The target is a transcriptional regulator from Aeromonas, possibly a single domain of it.

Target sequence: MQNEQADPRKGFSIRLNDALSAIGWPERGRAAKIRERLPGSISEIAIRKWLVGEGYPETERVVMLAKIARVSVDYLLTGTPVSERERTLSQQELIRAVERVIQFSACDFLDPQIKLDLRVVGTELLKRI

Starting design: SLSNKEKIKMIEDVIEEFRLVIYYLLDKIETEPDDEDAEKLYERAMEIMRDLKEVLKEIEKKED

Here is the predicted structure of the unmutated complex.
């Protein structure tokens, strides 16, 4: 794994700005428009750091940014286009991931509610794939 | 019985697999916005992810 060429903060910044441009956002005022759409109390200063490559948001915020910018989380994190064929979450890879989640739900050290939630979500996902 | 290090490894592995599930659900919501069941599954999956990270944090405390 090489990070020298693609500083995570810089790569994220470039992809976020490109995605916002693609949906028609002007270059000025992006931090304020993002702040309006994010839940909770987040400063424009923190958002501006994400936009200029001086900061990196937590995973939950990356999810919300992907929704705002109309791109996948995987695109923002890695630059991999969602439309990439077999490398983008093939049906078999997704089925295998769900099956492993269900297998994990049998672990005795987990709280019973977590075990139930994993089985319910895993079973519902298998029906939809 | 499983050591705390073994439990940490198992939880980390599942969190990584569950991240793939979350990516799938996000993509489904974006491409099929009328699929209310996908949104409900996504919300539940995010709660599970938070709970798993809390379990990991608790077990990591025991290593200190």
């Amino acid at each position: 794994m090489q990070n020298e060429q693609a500083d995570p903060r810089k790569g994220f910044s470039i992809r976020l700005n490109d995605a916002l441009s693609a949906i028609g956002w002007p270059e000025r005022g992006r931090a304020a428009k993002i702040r309006e759409r994010l839940p909770g109390s987040i400063s424009e200063i923190a958002i501006r750091k994400w936009l200029v490559g001086e900061g990196y948001p937590e995973t939950e915020r990356v999810v919300m940014l992907a929704k705002i910018a109309r791109v996948s989380v995987d695109y923002l994190l890695t630059g991999t286009p969602v439309s990439e064929r077999e490398r983008t979450l093939s049906q078999q890879e997704l089925i295998r991931a769900v099956e492993r989640v269900i297998q994990f739900s049998a672990c005795d050290f987990l709280d019973p509610q977590i075990k139930l939630d994993l089985r319910v979500v895993g079973t519902e996902l298998l029906k939809r794939i | 019985s499983l050591s705390n290090k073994e439990k940490i490894k198992m939880i980390e592995d599942v969190i990584e697999e569950f991240r793939l599930v979350i990516y799938y659900l996000l993509d489904k919501i974006e491409t099929e916005p009328d699929d209310e069941d996908a949104e409900k599954l996504y919300e539940r999956a995010m709660e599970i992810m938070r709970d798993l990270k809390e379990v990991l944090k608790e077990i990591e405390k025991k290593e200190d």

The starting design is a 64-residue minibinder with two helices. Its first helix lays M10, I11 and V14 against target F104, then runs past target A97, V101 and L125. Its second helix covers target I114, L118 and V121, and both ends of the chain meet at target F109. Binder E17, D35 and R44 form salt bridges with target R100, R128 and D117, respectively.

All structures, and the effect of every swap, are computed predictions rather than measurements. Each mutant is built on the incumbent, the best design so far, and its swaps carry forward only if it does better.

## Mutant 1: L2K, M10Y

Binder L2 and M10 both rest on target F109, and M10 also meets F104. With L2K and M10Y, predicted binding deteriorates. No reliable pose emerges. Either the charge or the bulkier ring may disturb the packing around these phenylalanines.

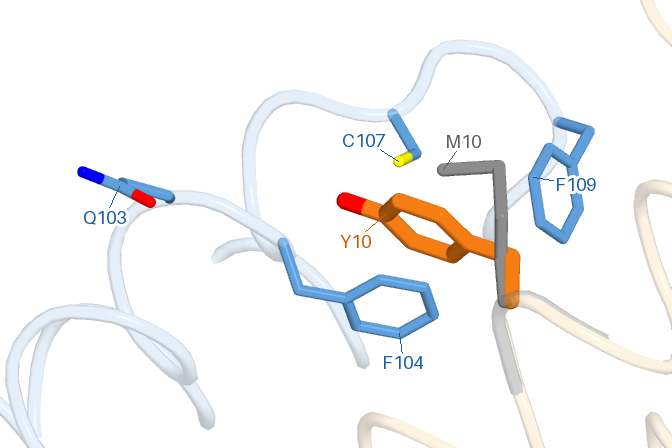
M10Y near target F104 and F109, with the old side chain gray, the new one orange and target residues blue. Dashes in these pictures mark polar contacts in a single prediction; the description keeps to bonds found in a majority of the models.

## Mutant 2: I48W, I59F

In the binder's second helix, I48 lies against target D117, L118 and V121, and I59 against F109. Once I48W and I59F are in, expected affinity is lower. The binder's placement is uncertain, but one or both rings may be too large for sites that fit isoleucine.

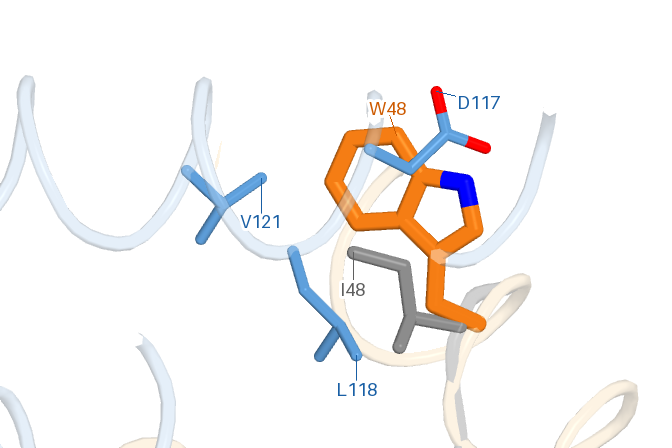
I48W laid onto the earlier pose, beside target D117, L118 and V121.

## Mutant 3: K7L, E30A

Binder K7 leans on target F109, while E30 grazes target K67 and R70. If the binder acquires K7L and E30A, the modelled complex is less stable. There is no dependable pose, so the contacts cannot explain the loss.

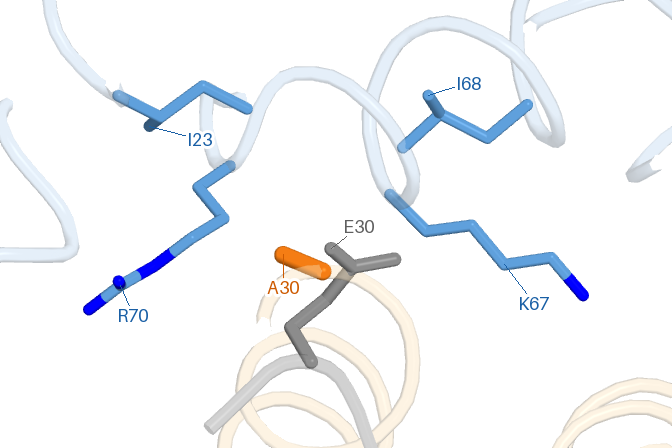
E30A near target K67 and R70.

## Mutant 4: I11D, Y23R

Binder I11 sits against target F104 and F109, and Y23 just reaches target V73. Calculations indicate that I11D with Y23R strongly disfavors complex formation. The pose is unresolved. Burying a carboxylate against aromatic rings is a likely cost, though Y23R may contribute.

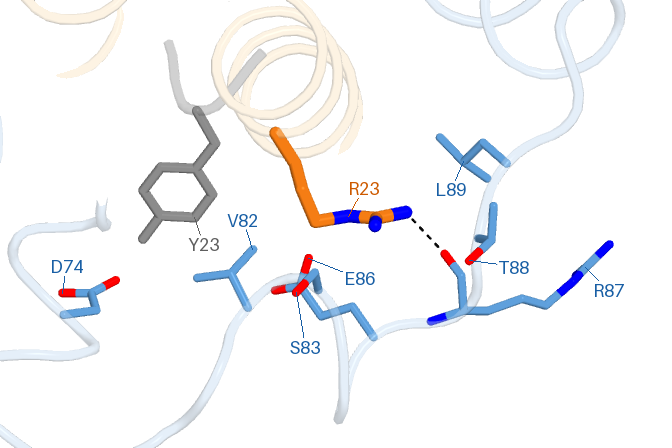
Y23R near target V82, E86 and R87.

## Mutant 5: L20M

Binder L20, in the first helix, contacts target L89 and A97. The L20M mutant's predicted binding parallels the incumbent's. The pose moves, but methionine keeps both partners, suggesting that either nonpolar chain serves here.

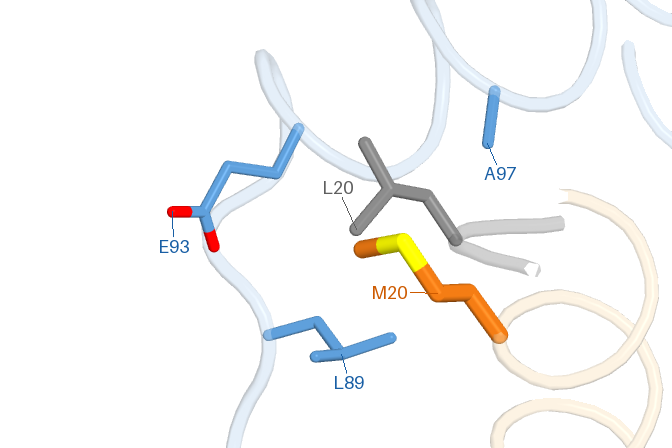
L20M beside target L89, E93 and A97.

## Mutant 6: R19N, L26G

Binder R19 brushes target T59, and L26 has no consistent partner. With R19N and L26G, computed binding holds steady. The binder repositions, with N19 skimming target I23 and G24 and G26 still unengaged. Neither position appears to contribute much.

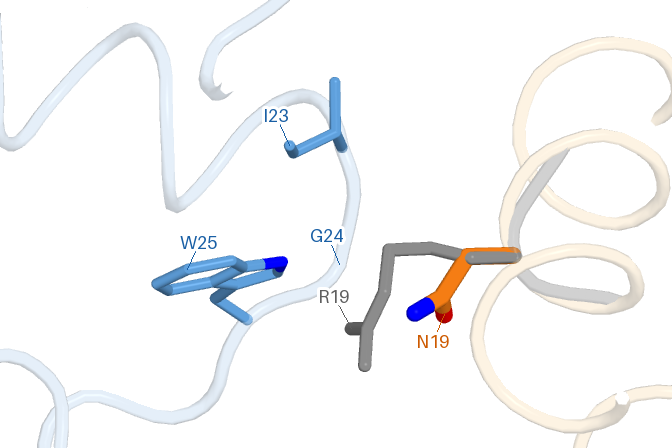
R19N near target I23, G24 and W25, with the old binder laid onto the new pose.

## Mutant 7: D27G, E30A

Binder D27 makes no lasting contact, and E30 lies at the edge of target K67 and R70. With D27G and E30A in place, expected affinity is about the same. Neither new residue engages the target. This tolerance of E30A makes K7L the likelier cause of mutant 3's loss.

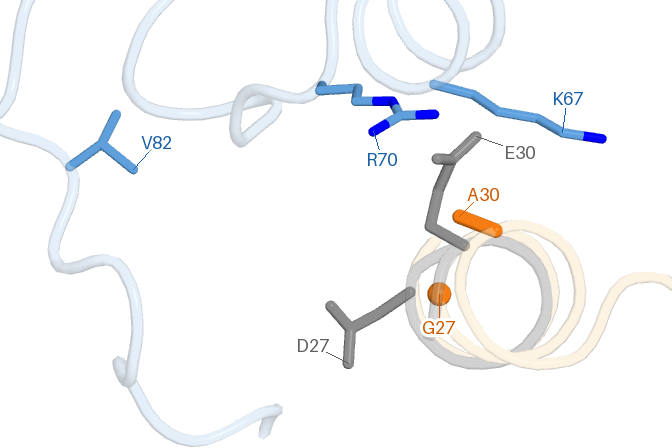
D27G and E30A with target K67, R70 and V82.

## Mutant 8: K7E, L52R

Binder K7 covers target F109, while L52 lightly touches target F104 and I114. Given K7E and L52R, the complex is predicted to be far less stable. No trustworthy pose results. Glutamate may suit the aromatic ring less than lysine's long, positively charged chain, or arginine may bring charge into a nonpolar patch.

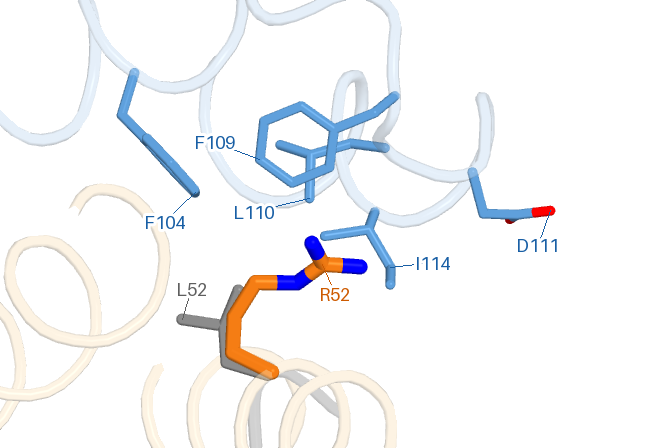
L52R laid onto the earlier pose, near target F104, F109 and I114.

## Mutant 9: E17N, I48L

Binder E17 touches target A97 and forms a salt bridge with R100, while binder I48 meets target D117, L118 and V121. Calculations indicate that E17N with I48L favors complex formation, and this mutant becomes the incumbent.

Both residues keep their neighbors in a shifted pose, but the R100 bridge disappears, and binder R44 loses target D117 and V121. These contacts do not explain the gain. Leucine's shape or a shorter chain at position 17 may simply fit better.

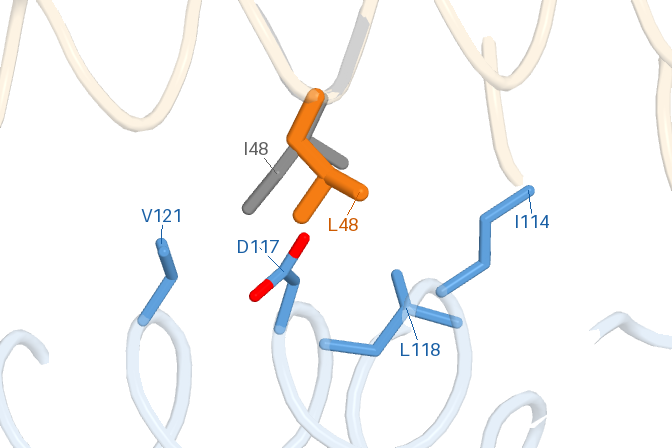
I48L by target D117, L118 and V121, with the old binder laid onto the new pose.

## Mutant 10: V21I

Binder V21 rests on target L125. The V21I mutant outperforms the incumbent in predicted binding and replaces it.

Isoleucine keeps L125 and also reaches target V98, so its extra carbon probably fills a hydrophobic gap. As the pose adjusts, binder F18 trades target V121 for L118, and binder R44 regains V121.

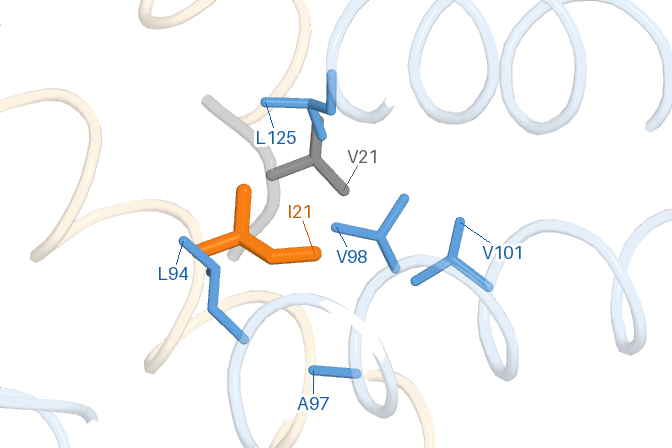
V21I among target L94, V98, V101 and L125.

## Mutant 11: I11L

Binder I11 nestles against target F104 and F109. With I11L, modelled binding stays level. Leucine retains both rings, and binder M10 picks up target C107. Taken with mutant 4, this suggests that nonpolar character matters more here than branching.

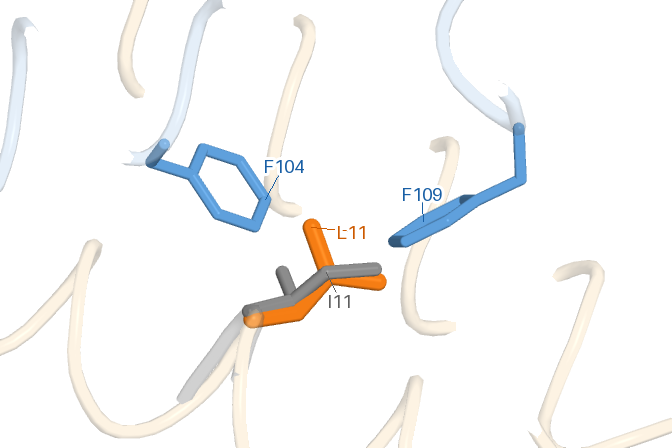
I11L by target F104 and F109, with the old binder laid onto the new pose.

## Mutant 12: E16A, Y23D

Binder E16 sits near the like charge of target E86, and Y23 now contacts target V82 and E86. Once E16A and Y23D are in, expected affinity is essentially unchanged. The pose moves and both positions disengage. Relieved repulsion may offset lost packing, or both may matter little.

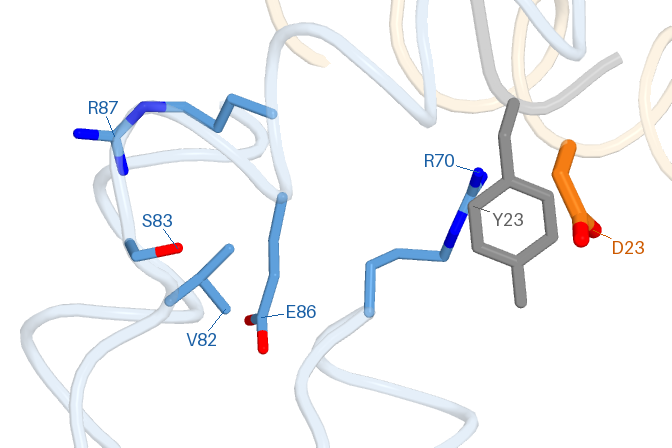
Y23D near target V82, E86 and R87.

## Mutant 13: L26F, L41K

Binder L26 now touches target R70, and L41 spans target V121, E124 and L125. If the binder takes L26F and L41K, the modelled complex is less stable.

In the altered pose, binder F26 meets target K67 and I68, and binder D27 gains a salt bridge to K67. Binder K41 contacts target E124 and R128 but leaves V121 and L125. That lost hydrophobic cover plausibly outweighs the new contacts, though neither swap is tested alone.

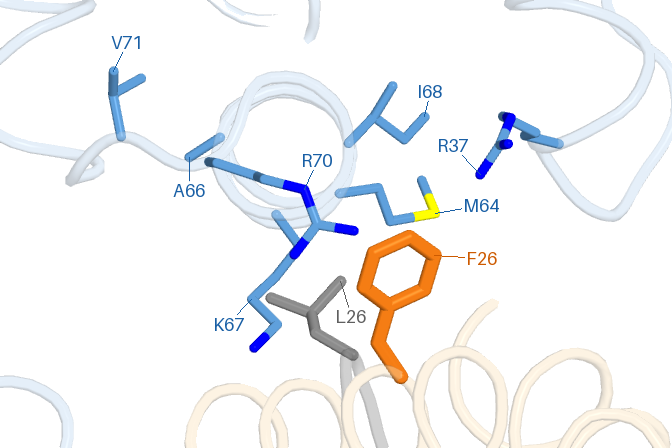
L26F near target K67, I68 and R70.

## Mutant 14: E30N

Binder E30 makes only glancing contact with target R70. Calculations indicate that E30N is neutral toward complex formation. Asparagine hydrogen-bonds to the backbone of target V71, perhaps merely replacing a bond to water.

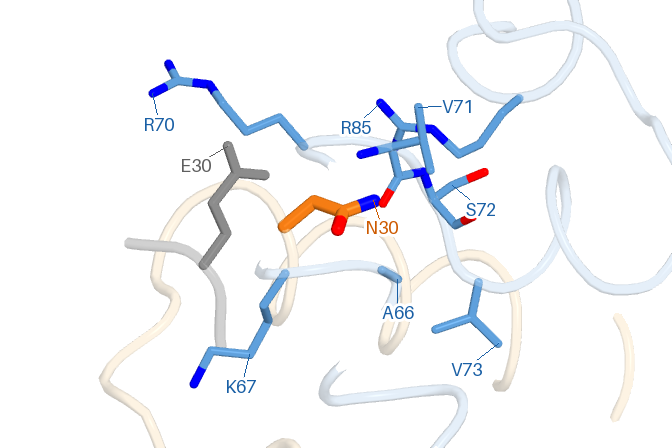
E30N beside target R70, V71 and S72.

## Mutant 15: V14A, L26G

Binder V14 abuts target F104, and L26 lies on target R70. Predicted binding of the V14A, L26G mutant matches the incumbent's. Alanine still reaches F104, while glycine loses R70. The shifted pose may compensate, bringing binder L52 to target F104, M10 to target C107, and Y23 into a hydrogen bond with the target's R87 backbone.

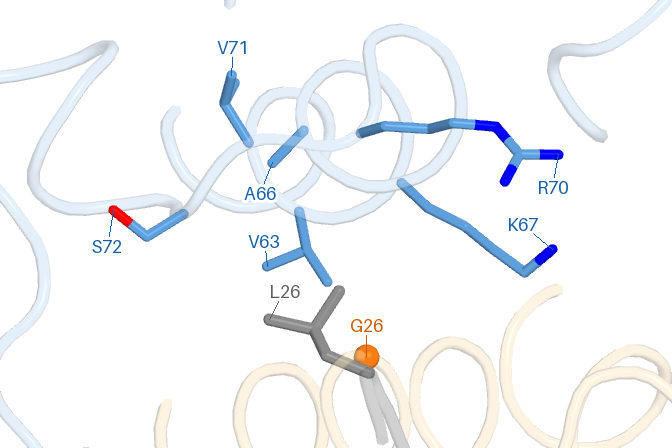
L26G near target V63, K67 and R70.

## Mutant 16: L2N

L2, in the binder's opening loop, lies against target F109. With L2N, computed binding holds steady. Asparagine only grazes the ring, but in the adjusted pose binder M10 meets it and may fill in.

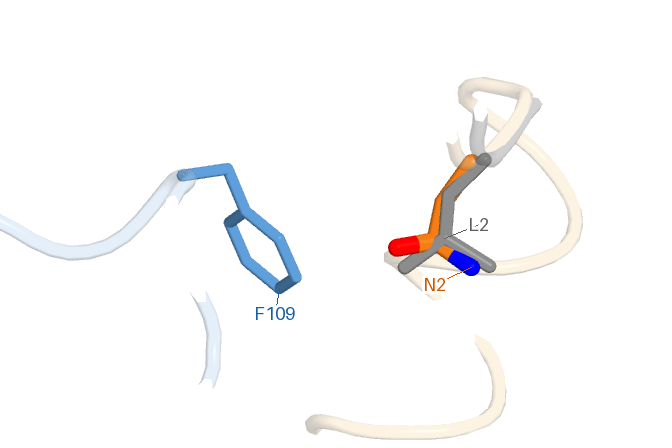
L2N by target F109, with the old binder laid onto the new pose.

## Mutant 17: N17D, R44K

Binder N17 touches target A97 and R100, and R44 touches target V121. Once N17D and R44K are in, predicted affinity is higher, making this the incumbent.

Both positions keep their partners and add salt bridges, D17 to target R100 and K44 to target D117. The pose shifts, with binder L52 gaining target F104 and L20 leaving target L89. Restored charge pairing probably helps, though the two swaps' shares cannot be separated.

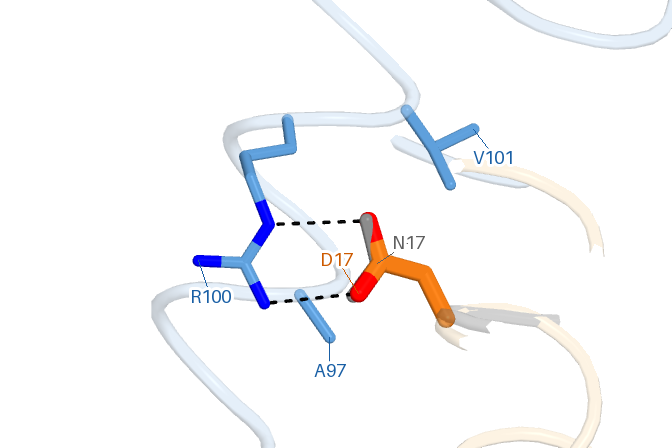
N17D by target A97, R100 and V101, with the old binder laid onto the new pose.

## What the target wants

The best design is mutant 17: SLSNKEKIKMIEDVIEDFRLIIYYLLDKIETEPDDEDAEKLYEKAMELMRDLKEVLKEIEKKED

It differs from the start by E17D, V21I, R44K and I48L. Its predicted binding is far better, and its interface is modelled with confidence.

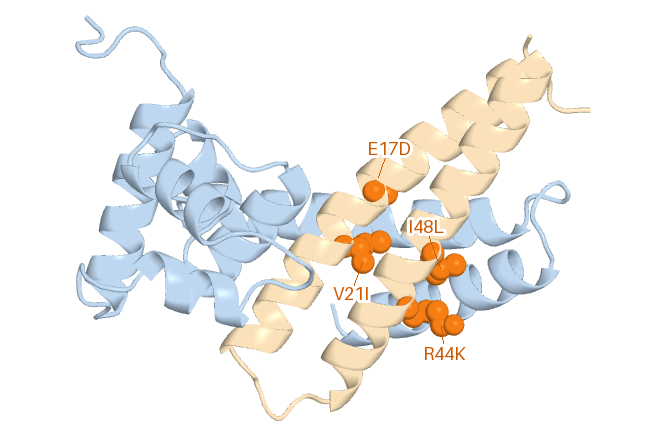
The final complex, with the target pale blue, the binder pale orange and the changed side chains as orange spheres.

The predictions favor a hydrophobic face along both binder helices. Binder F18, I21, Y24, L25, L41 and L48 cover the target surface around V98, V101, L118, V121 and L125, and isoleucine at 21 is the one gain traced to a single swap. Binder M10, I11, V14, L52 and I59, along with lysine at 7, enclose target F104 and F109. Alongside this packing, the predictions favor complementary charges: aspartate at 17 for target R100 and lysine at 44 for target D117, with binder D35 still paired to target R128.

Similar nonpolar residues are tolerated at binder positions 11 and 20, as is alanine at 14, while the swaps tried at 2, 16, 19, 23, 26, 27 and 30 bring no predicted gain. The changes to avoid appear to be charge at 11, 41 or 52, aromatic bulk at 10, 48 or 59, and replacing K7, although each of these warnings rests on paired swaps.